Tuning a helical minibinder against a late embryogenesis abundant protein

A tryptophan near the C-terminus is the most distinctive residue of this site, on a late embryogenesis abundant protein from Bacteroidota. It belongs to a largely hydrophobic surface of helices and strands, which a 65-residue minibinder meets mainly with its first and fourth helices. All structures and binding effects here come from computation, not measurement.

Target sequence: MKPVPHLPFLLTAFLTITIISCRNIKSPELKEIENLSIHKMGLKESVVNLKVHYFNPNNFGVKLKKAEGNAWIDGKALGQFTMDSLIKIAPKSDFWIPVKLKLDMSHFVENMAAAFLGKQVMLKINGTARVGKGFLFMNYPLEYEGKQSLESWLK

Starting binder: EEKSAEEILEEILNDPEKFNAFPKEIQKEFKEDMKKYGAESKEEKIEILAETILQYFIKHLIKNN

Here is the predicted structure of the unmutated complex.
């Protein structure tokens, strides 16, 4: 009696390919920040323009159309970030994202003064990125939460 | 009801213990910029300090990730 594996094998292969595709997406690697400039300096709100240098370690390209979100330090609003330029990201390539930061200066200065006296702050980032492949675009969550130590910044 | 950035920065400028708690790079750059721009008024010093802190924060926050 022969096993009849061809239909179950094709289904298993299909599911494996789908799972591998989801698991094979690698996060961009941060390289550096360039072209930091203060576009608007105010004691209530400041606007900073910068370009973030990443590397795409994937063997496929994507398009980044929009990203936006908010950041907090120790539960207090730090500011907002936005990116509204279409960026075509080639496979295995470096790319640069122009980012605009809008900072609440009272919370920013207060948090920085307190953080320089302490060893850790809780940084939280929450937002969305609109990412595309071919003609299809989807919204992906941008989420980060972690402790940051400013003591390492002193060295 | 919360202190403004101007009030917080003024307190730092008026209290050497608070100012000296900041990273030495910030202290050095602030003093250099005050001299470079001839900052005399408190408002000018507050603006320079705010900019120095902001530049330091962004440069080092991402460098550590």
């Amino acid at each position: 009696m022969k096993p009849v594996p061809h239909l179950p094998f094709l289904l298993t292969a299909f599911l494996t390919i789908t799972i591998i595709s989801c698991r094979n997406i690698k996060s961009p690697e941060l390289k550096e920040i360039e072209n930091l400039s203060i576009h608007k300096m105010g004691l209530k709100e400041s606007v900073v323009n910068l370009k973030v240098h990443y590397f795409n370690p994937n063997n496929f390209g994507v398009k980044l159309k929009k990203a936006e979100g908010n950041a907090w330090i120790d539960g207090k609003a730090l500011g907002q970030f936005t990116m509204d330029s279409l960026i075509k990201i080639a496979p295995k390539s470096d790319f640069w994202i122009p980012v605009k930061l809008k900072l609440d200066m009272s919370h920013f200065v207060e948090n920085m003064a307190a953080a320089f006296l302490g060893k850790q702050v809780m940084l939280k980032i929450n937002g969305t990125a609109r990412v595309g492949k071919g003609f299809l675009f989807m919204n992906y969550p941008l989420e980060y939460e972690g402790k940051q130590s400013l003591e390492s910044w002193l060295k | 009801e919360e202190k403004s950035a101007e009030e917080i920065l003024e307190e730092i400028l008026n209290d050497p213990e608070k100012f000296n708690a900041f990273p030495k790079e910030i202290q050095k750059e602030f003093k250099e910029d005050m001299k470079k721009y001839g900052a005399e008024s408190k408002e000018e010093k507050i603006e320079i300090l705010a900019e120095t802190i902001l530049q330091y924060f962004i440069k080092h926050l991402i460098k550590n990730n």

Each round makes substitutions in the parent sequence, meaning the best binder so far. They come in pairs, so neither can be credited or blamed with certainty.

In round one, Tyr56 to Phe with Leu61 to Val likely makes a tighter binder, and both carry forward. Tyr56, in helix 4, lies against the target's Phe116 and Trp153 and hydrogen bonds to the Trp153 backbone. Phe gives up that bond and settles among the target's Met112, Phe116, Leu150 and Leu154, greasy surroundings that plausibly suit a ring without a hydroxyl. Val61 keeps the leucine's contact with Trp153.

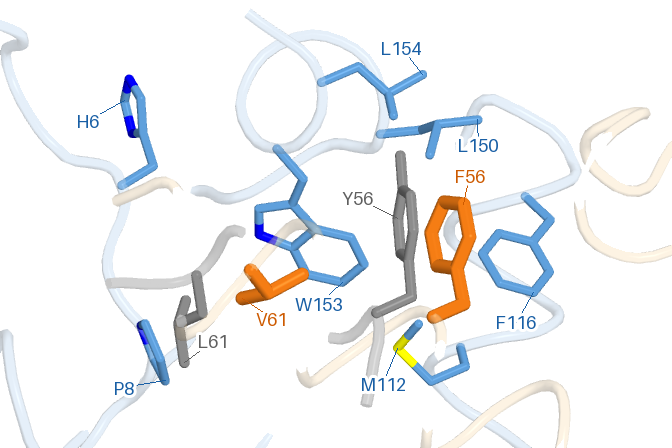
Tyr56 to Phe and Leu61 to Val, with old side chains gray, new ones orange, and target residues, including Phe116 and Trp153, blue. These views use one predicted model apiece and draw its polar contacts as dashes; some don't hold up in repeat predictions, and the text doesn't count them.

Round two tries Pro23 to Phe and Asn65 to Leu, a form predicted to perform far worse than the parent sequence. No reliable bound structure emerges. Pro23 normally rests on the target's Phe116 and Leu150 from a loop, and the terminal Asn65 hydrogen bonds to its Trp153 backbone. Phe may crowd the interface or unsettle the loop, while a leucine side chain cannot hydrogen bond.

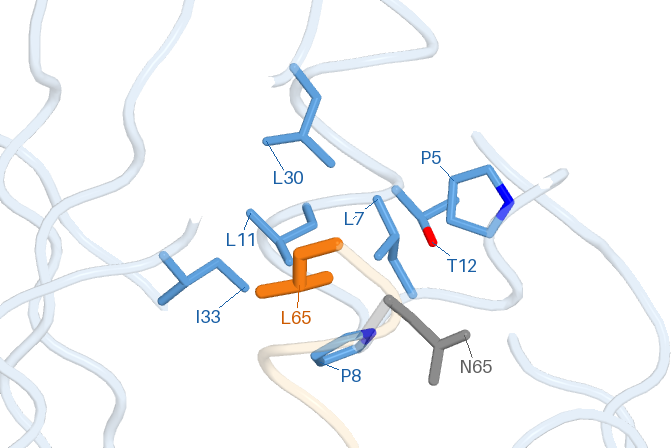
Asn65 to Leu, overlaid on the earlier pose, near target Leu7, Pro8 and Leu30.

With Leu9 to Met and Gln55 to Val in round three, the binder is expected to bind more loosely. Met9, in helix 1, touches the target's Val109 just as Leu did, and position 55 trades a glancing approach to its Ile38 for packing on Leu36. The binder also shifts, drawing its Ala5 off the target's Met105 and its Phe22 off Ala113, which may be the cost.

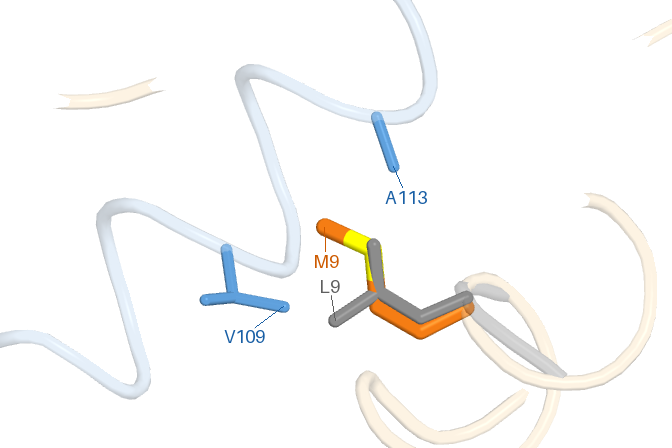
Leu9 to Met beside target Val109 and Ala113, with the old binder overlaid on the new pose.

Round four brings Ala50 to Asp and Glu51 to Phe, and the predicted verdict is a badly impaired binder. Both helix 4 positions only graze the target's Met41, with Ala50 also close to Leu43 and Met105. The variant has no convincing pose, perhaps because Asp puts a charge among nonpolar side chains.

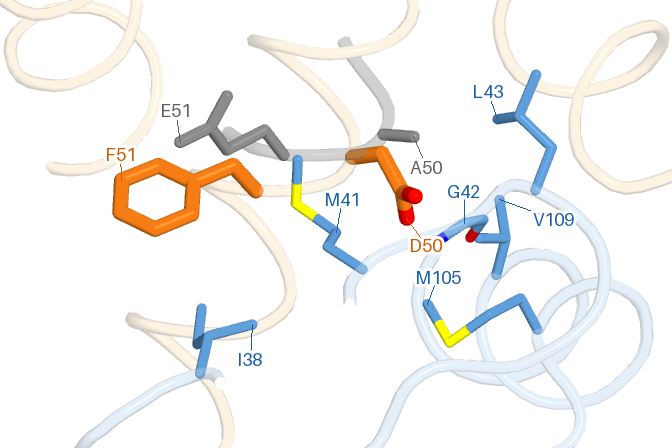
Ala50 to Asp and Glu51 to Phe near target Met41, Leu43 and Met105.

For Ile53 to Tyr and Leu54 to Phe, in round five, computed binding drops sharply. These are central helix 4 residues: Ile53 meets the target's Phe108, Met112 and Phe116, while Leu54 sits among its Ile38, Val48, Leu103 and Phe108. The variant cannot be placed reliably, suggesting too little room for both rigid rings.

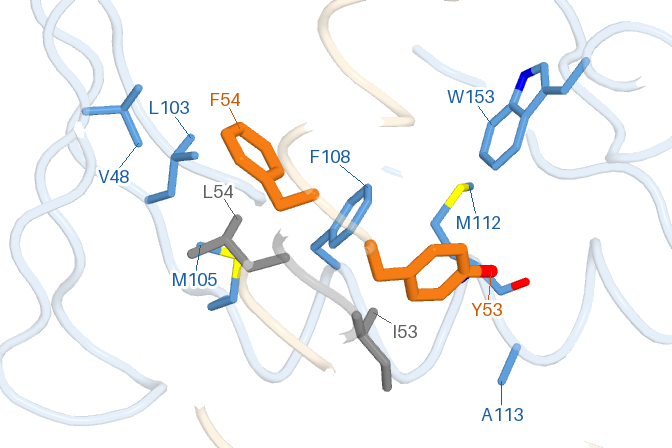
Ile53 to Tyr and Leu54 to Phe among target Val48, Leu103, Phe108 and Met112.

The round six variant, Ile58 to Val with Asn65 to Ser, is modelled to bind about as strongly as the parent sequence, which stays unchanged. Val58 still reaches the target's Leu36 and Val48 from helix 4. Ser65 loses the hydrogen bond to its Trp153 backbone, so that bond seems dispensable and is unlikely by itself to explain round two.

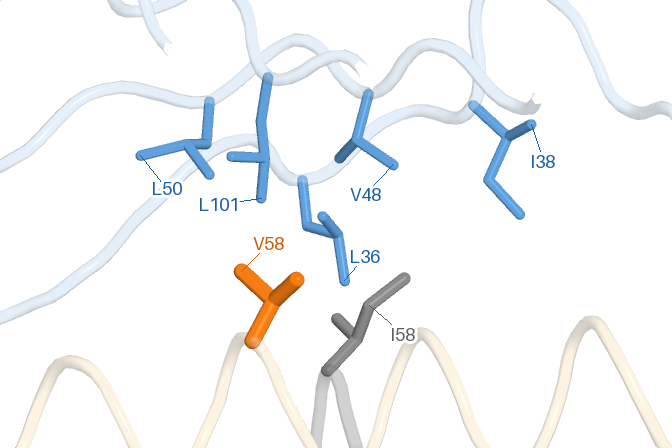
Ile58 to Val beside target Leu36, Val48 and Leu50.

In round seven, Ile8 to Val with Leu54 to Arg likely makes a much looser binder. No dependable pose is found. Val shortens a helix 1 side chain resting on the target's Val109 and Glu110. Arg is the stronger suspect, since it would bury a charge in the hydrophobic pocket that Leu54 fills.

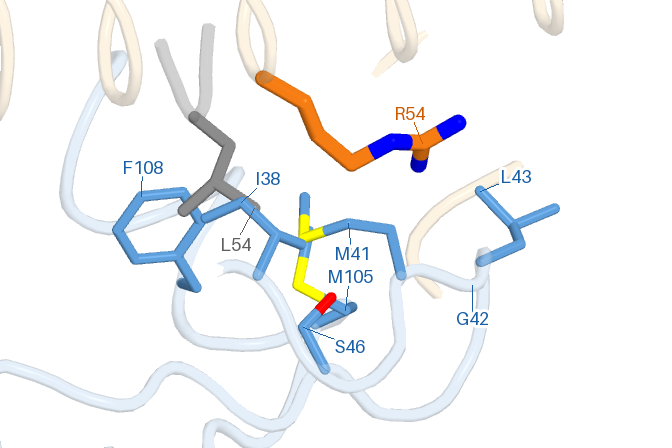
Leu54 to Arg near target Ile38, Met105 and Phe108.

Round eight tests Ala5 to Asp and Ala21 to Leu, predicted to perform far worse against the target. Again the binder finds no clear seat. Ala5, in helix 1, touches the target's Met105, a poor partner for a carboxylate. Ala21, in helix 2, only skims its Phe116 and Leu117, so the leucine's role is unclear.

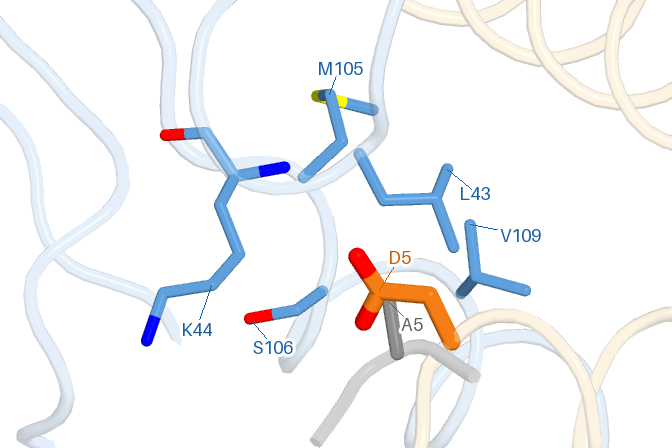
Ala5 to Asp near target Met105, Ser106 and Val109.

Given Ala5 to Met and Gln55 to Arg in round nine, the binder is expected to bind more tightly, and this becomes the parent sequence. Met5 spans the target's Met105 and Val109, and its backbone hydrogen bonds to Ser106. Arg55 reaches the target's Ile33, and the pose shifts, letting the binder's Glu6 form a salt bridge with Lys40. Together with round eight, this suggests position 5 wants a nonpolar side chain and has room for a long one.

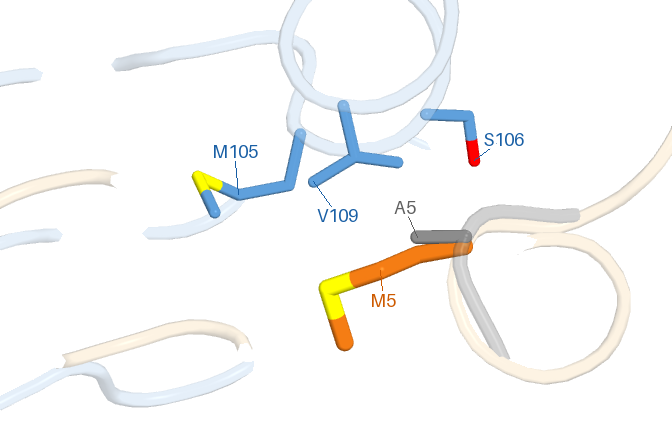
Ala5 to Met against target Met105, Ser106 and Val109, with the old binder overlaid on the new pose.

Round ten is Glu2 to Leu with Asn64 to Ala, and the computed verdict is an impaired binder. In the parent sequence, Glu2 forms a salt bridge with the target's Lys76, and Asn64 hydrogen bonds to its Ser152 backbone. Neither replacement holds a lasting contact, so the binder probably loses a polar tether at each end.

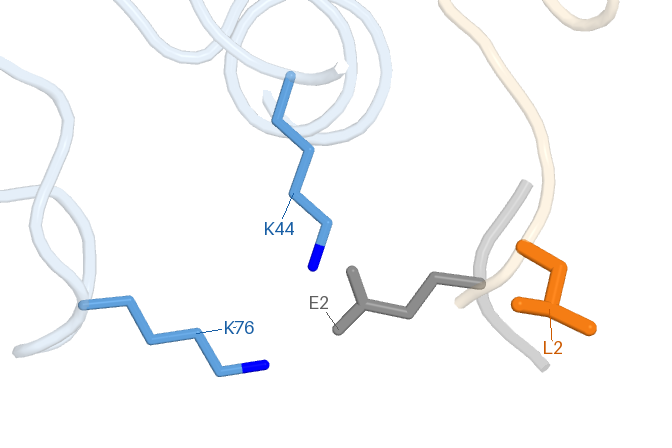
Glu2 to Leu near target Lys44 and Lys76.

With Leu54 to Ile and Asn65 to Gln, in round eleven, predicted binding goes up, and both are kept. The binder repositions, and Ile54 retains the target's Leu103 and Phe108 while exchanging Leu36 and Val48 for Ile38 and Met105. Unlike Phe or Arg, it preserves both size and aliphatic character. Gln65 hydrogen bonds to the target's Gln148, where Asn had come to rest on Tyr144. The binder's Phe56 also regains Leu150 and Leu154, though the salt bridge to Lys40 goes.

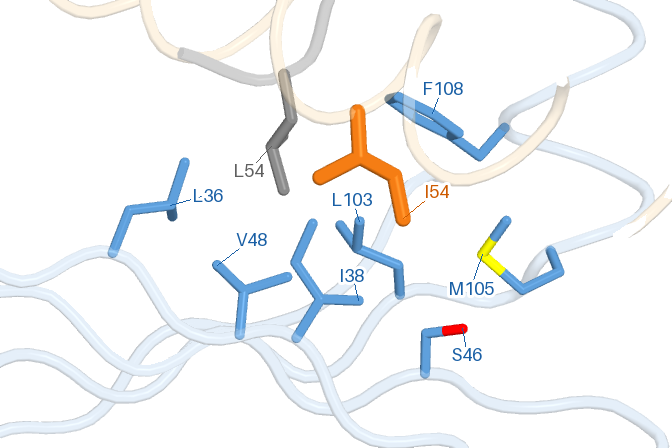
Leu54 to Ile among target Ile38, Leu103, Met105 and Phe108.

The round twelve variant, Lys3 to Glu with Ile62 to Val, is modelled to bind far less strongly than the parent sequence. Position 3 only brushes the target's Ser106 either way. In the C-terminal loop, position 62 leaves the target's Ile33 for its Leu30 and Tyr54. The accompanying shift pulls the binder's Ile54 off Leu103 and its Phe56 off Leu150, and these central losses may outweigh the new contacts.

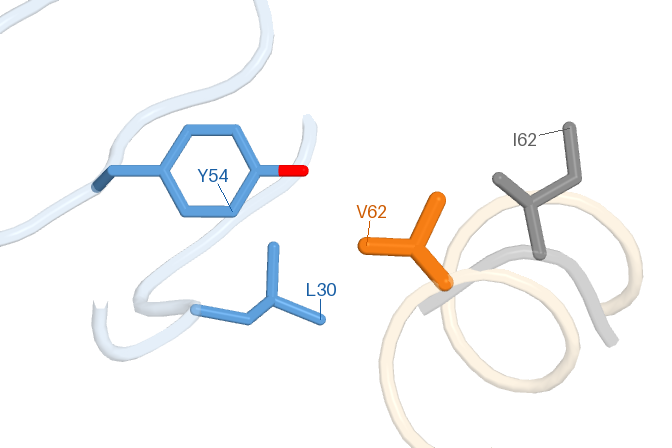
Ile62 to Val beside target Leu30 and Tyr54, with the old binder overlaid on the new pose.

In round thirteen, Phe56 to Tyr with Val61 to Pro likely loosens binding greatly. There is no trustworthy pose. Tyr returns a hydroxyl to the target's Phe116, Leu150 and Leu154 patch, but the starting binder manages with it. Suspicion therefore leans toward proline, which could distort the end of helix 4 where Val61 meets the target's Trp153.

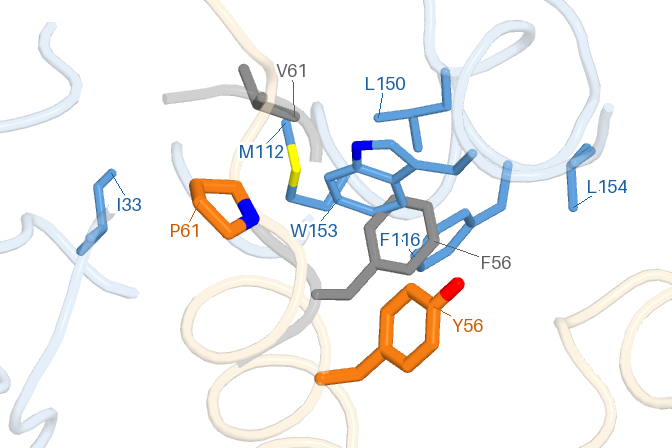
Phe56 to Tyr and Val61 to Pro near target Phe116, Leu150 and Trp153.

Round fourteen pairs Glu2 to Leu with Ile12 to Tyr, and is predicted to perform far worse than the parent sequence. Glu2 by now hydrogen bonds to the target's His107, which Leu cannot do. Tyr12, in helix 1, presses on the target's Ala113, which Ile hardly reaches, and may wedge the binder aside: its Phe22 loses Ala113, Ile54 loses Leu103, and Phe56 loses Leu150.

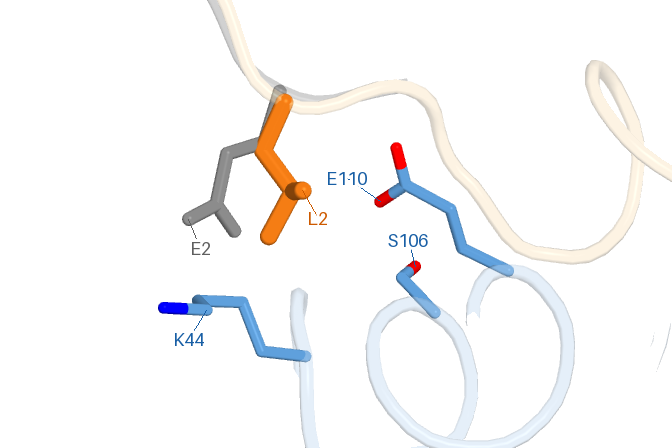
Glu2 to Leu near target Lys44, Ser106 and Glu110, with the old binder overlaid on the new pose.

Once Ile53 to Met and Lys63 to Pro go in, in round fifteen, the binder is expected to bind more tightly, giving a new parent sequence. Met53 leaves the target's Phe108 but keeps Met112 and Phe116 and adds Val109 and Ala113. A flexible chain may follow this helical face better than the tyrosine of round five. Pro63, in the loop beyond helix 4, stays on the target's Ile33 while giving up the lysine's salt bridge with Glu32.

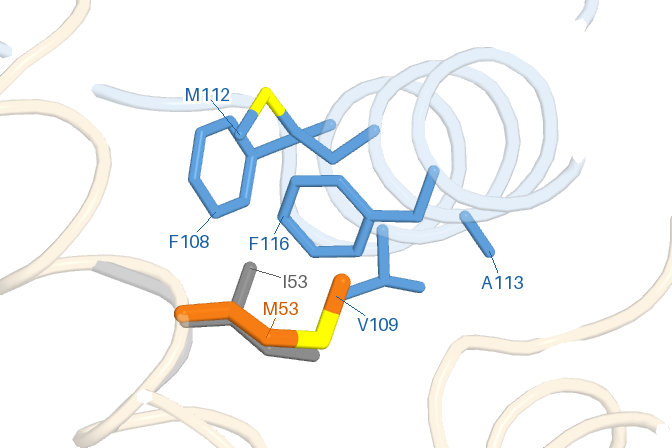
Ile53 to Met along target Val109, Met112, Ala113 and Phe116.

Round sixteen tries Phe22 to Thr and Phe56 to Asn, and the predicted verdict is a severely impaired binder. Both rings normally contact the target's Phe116, with Phe22 also covering Ala113 and Leu117 from its loop. Small polar replacements would leave much of that surface bare, which may be why no credible complex forms.

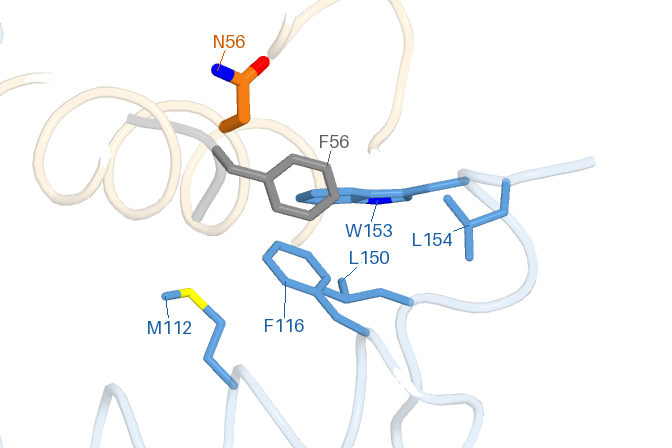
Phe56 to Asn near target Met112, Phe116, Leu150 and Leu154.

For Ala50 to Phe and Val61 to Trp, in round seventeen, computed binding falls steeply. Ala50 sits just off the target's Met105 and Val61 lies on its Trp153. With no settled pose to inspect, crowding by the large rings is only a guess.

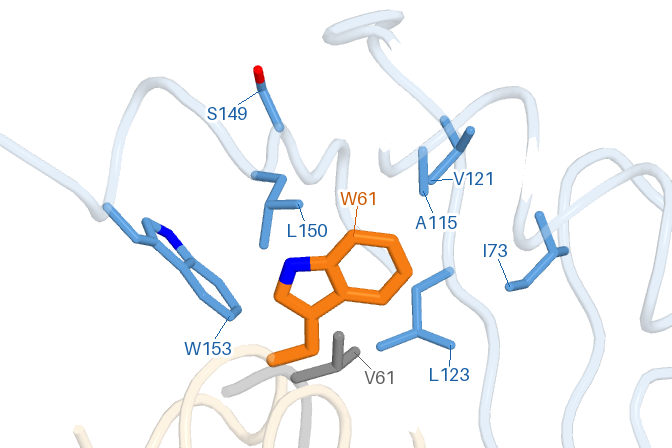
Val61 to Trp near target Leu123, Leu150 and Trp153.

The round eighteen variant, Phe56 to Met with Phe57 to Trp, is modelled to bind much less strongly than the parent sequence. Trp57 keeps the target's Phe108 and Met112 and adds Leu103. Met56, however, abandons the Met112, Phe116, Leu150 and Leu154 patch and merely grazes Trp153. Losing that packing seems the likelier cause, though the bulkier Trp57 could contribute.

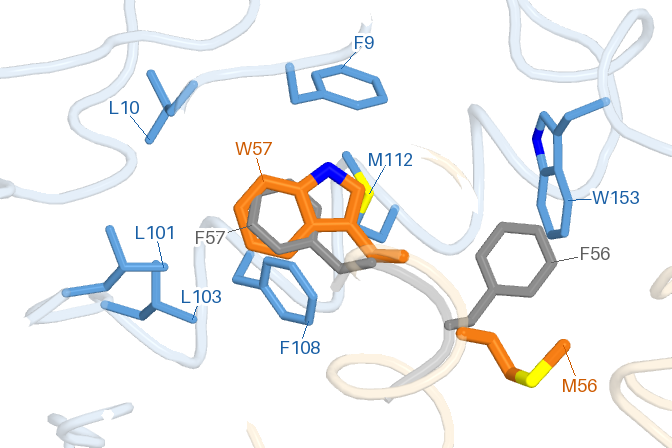
Phe56 to Met and Phe57 to Trp near target Leu103, Phe108, Met112 and Trp153.

The best design is the one from round fifteen, predicted to bind far better than the start, with a confidently modelled interface. It carries Ala5 to Met, Ile53 to Met, Leu54 to Ile, Gln55 to Arg, Tyr56 to Phe, Leu61 to Val, Lys63 to Pro and Asn65 to Gln.

Final binder: EEKSMEEILEEILNDPEKFNAFPKEIQKEFKEDMKKYGAESKEEKIEILAETMIRFFIKHVIPNQ

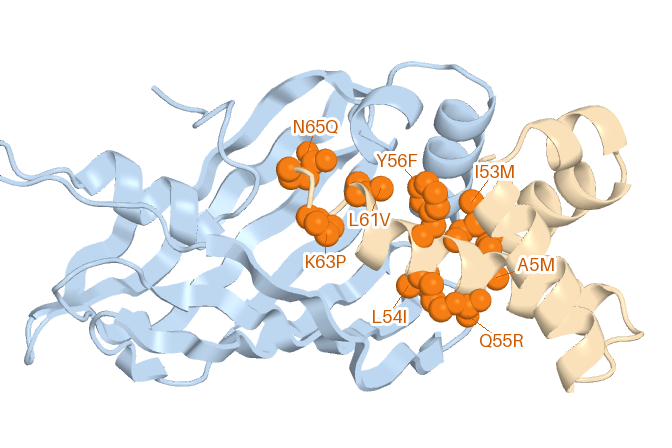
The final complex, with the target pale blue, the binder pale orange, and side chains that differ from the start as orange spheres.

For this target, the predictions favor a closely fitted hydrophobic face on helix 4. That means a flexible Met53 along the target's Val109 to Phe116 stretch, an aliphatic Ile54 against its Leu103 and Phe108, Phe56 on its Phe116 and Leu150 patch, and Phe57 on its Phe108 and Met112. Ile or Val serves at binder position 58, and a compact Val61 meets the target's Trp153. Around this core, they favor Met5 over the target's Met105 and Val109, Phe22 and Pro23 against its Phe116, and polar ends, with Glu2 reaching His107 and Gln65 reaching Gln148.

With the caveat that every substitution has a partner, the predictions argue against charge at binder positions 5, 50 and 54, large rings at 12, 23, 50, 53, 54 and 61, proline within helix 4, and removing the ring at 56. They also disfavor gaining peripheral contacts at the price of unseating Ile54 and Phe56.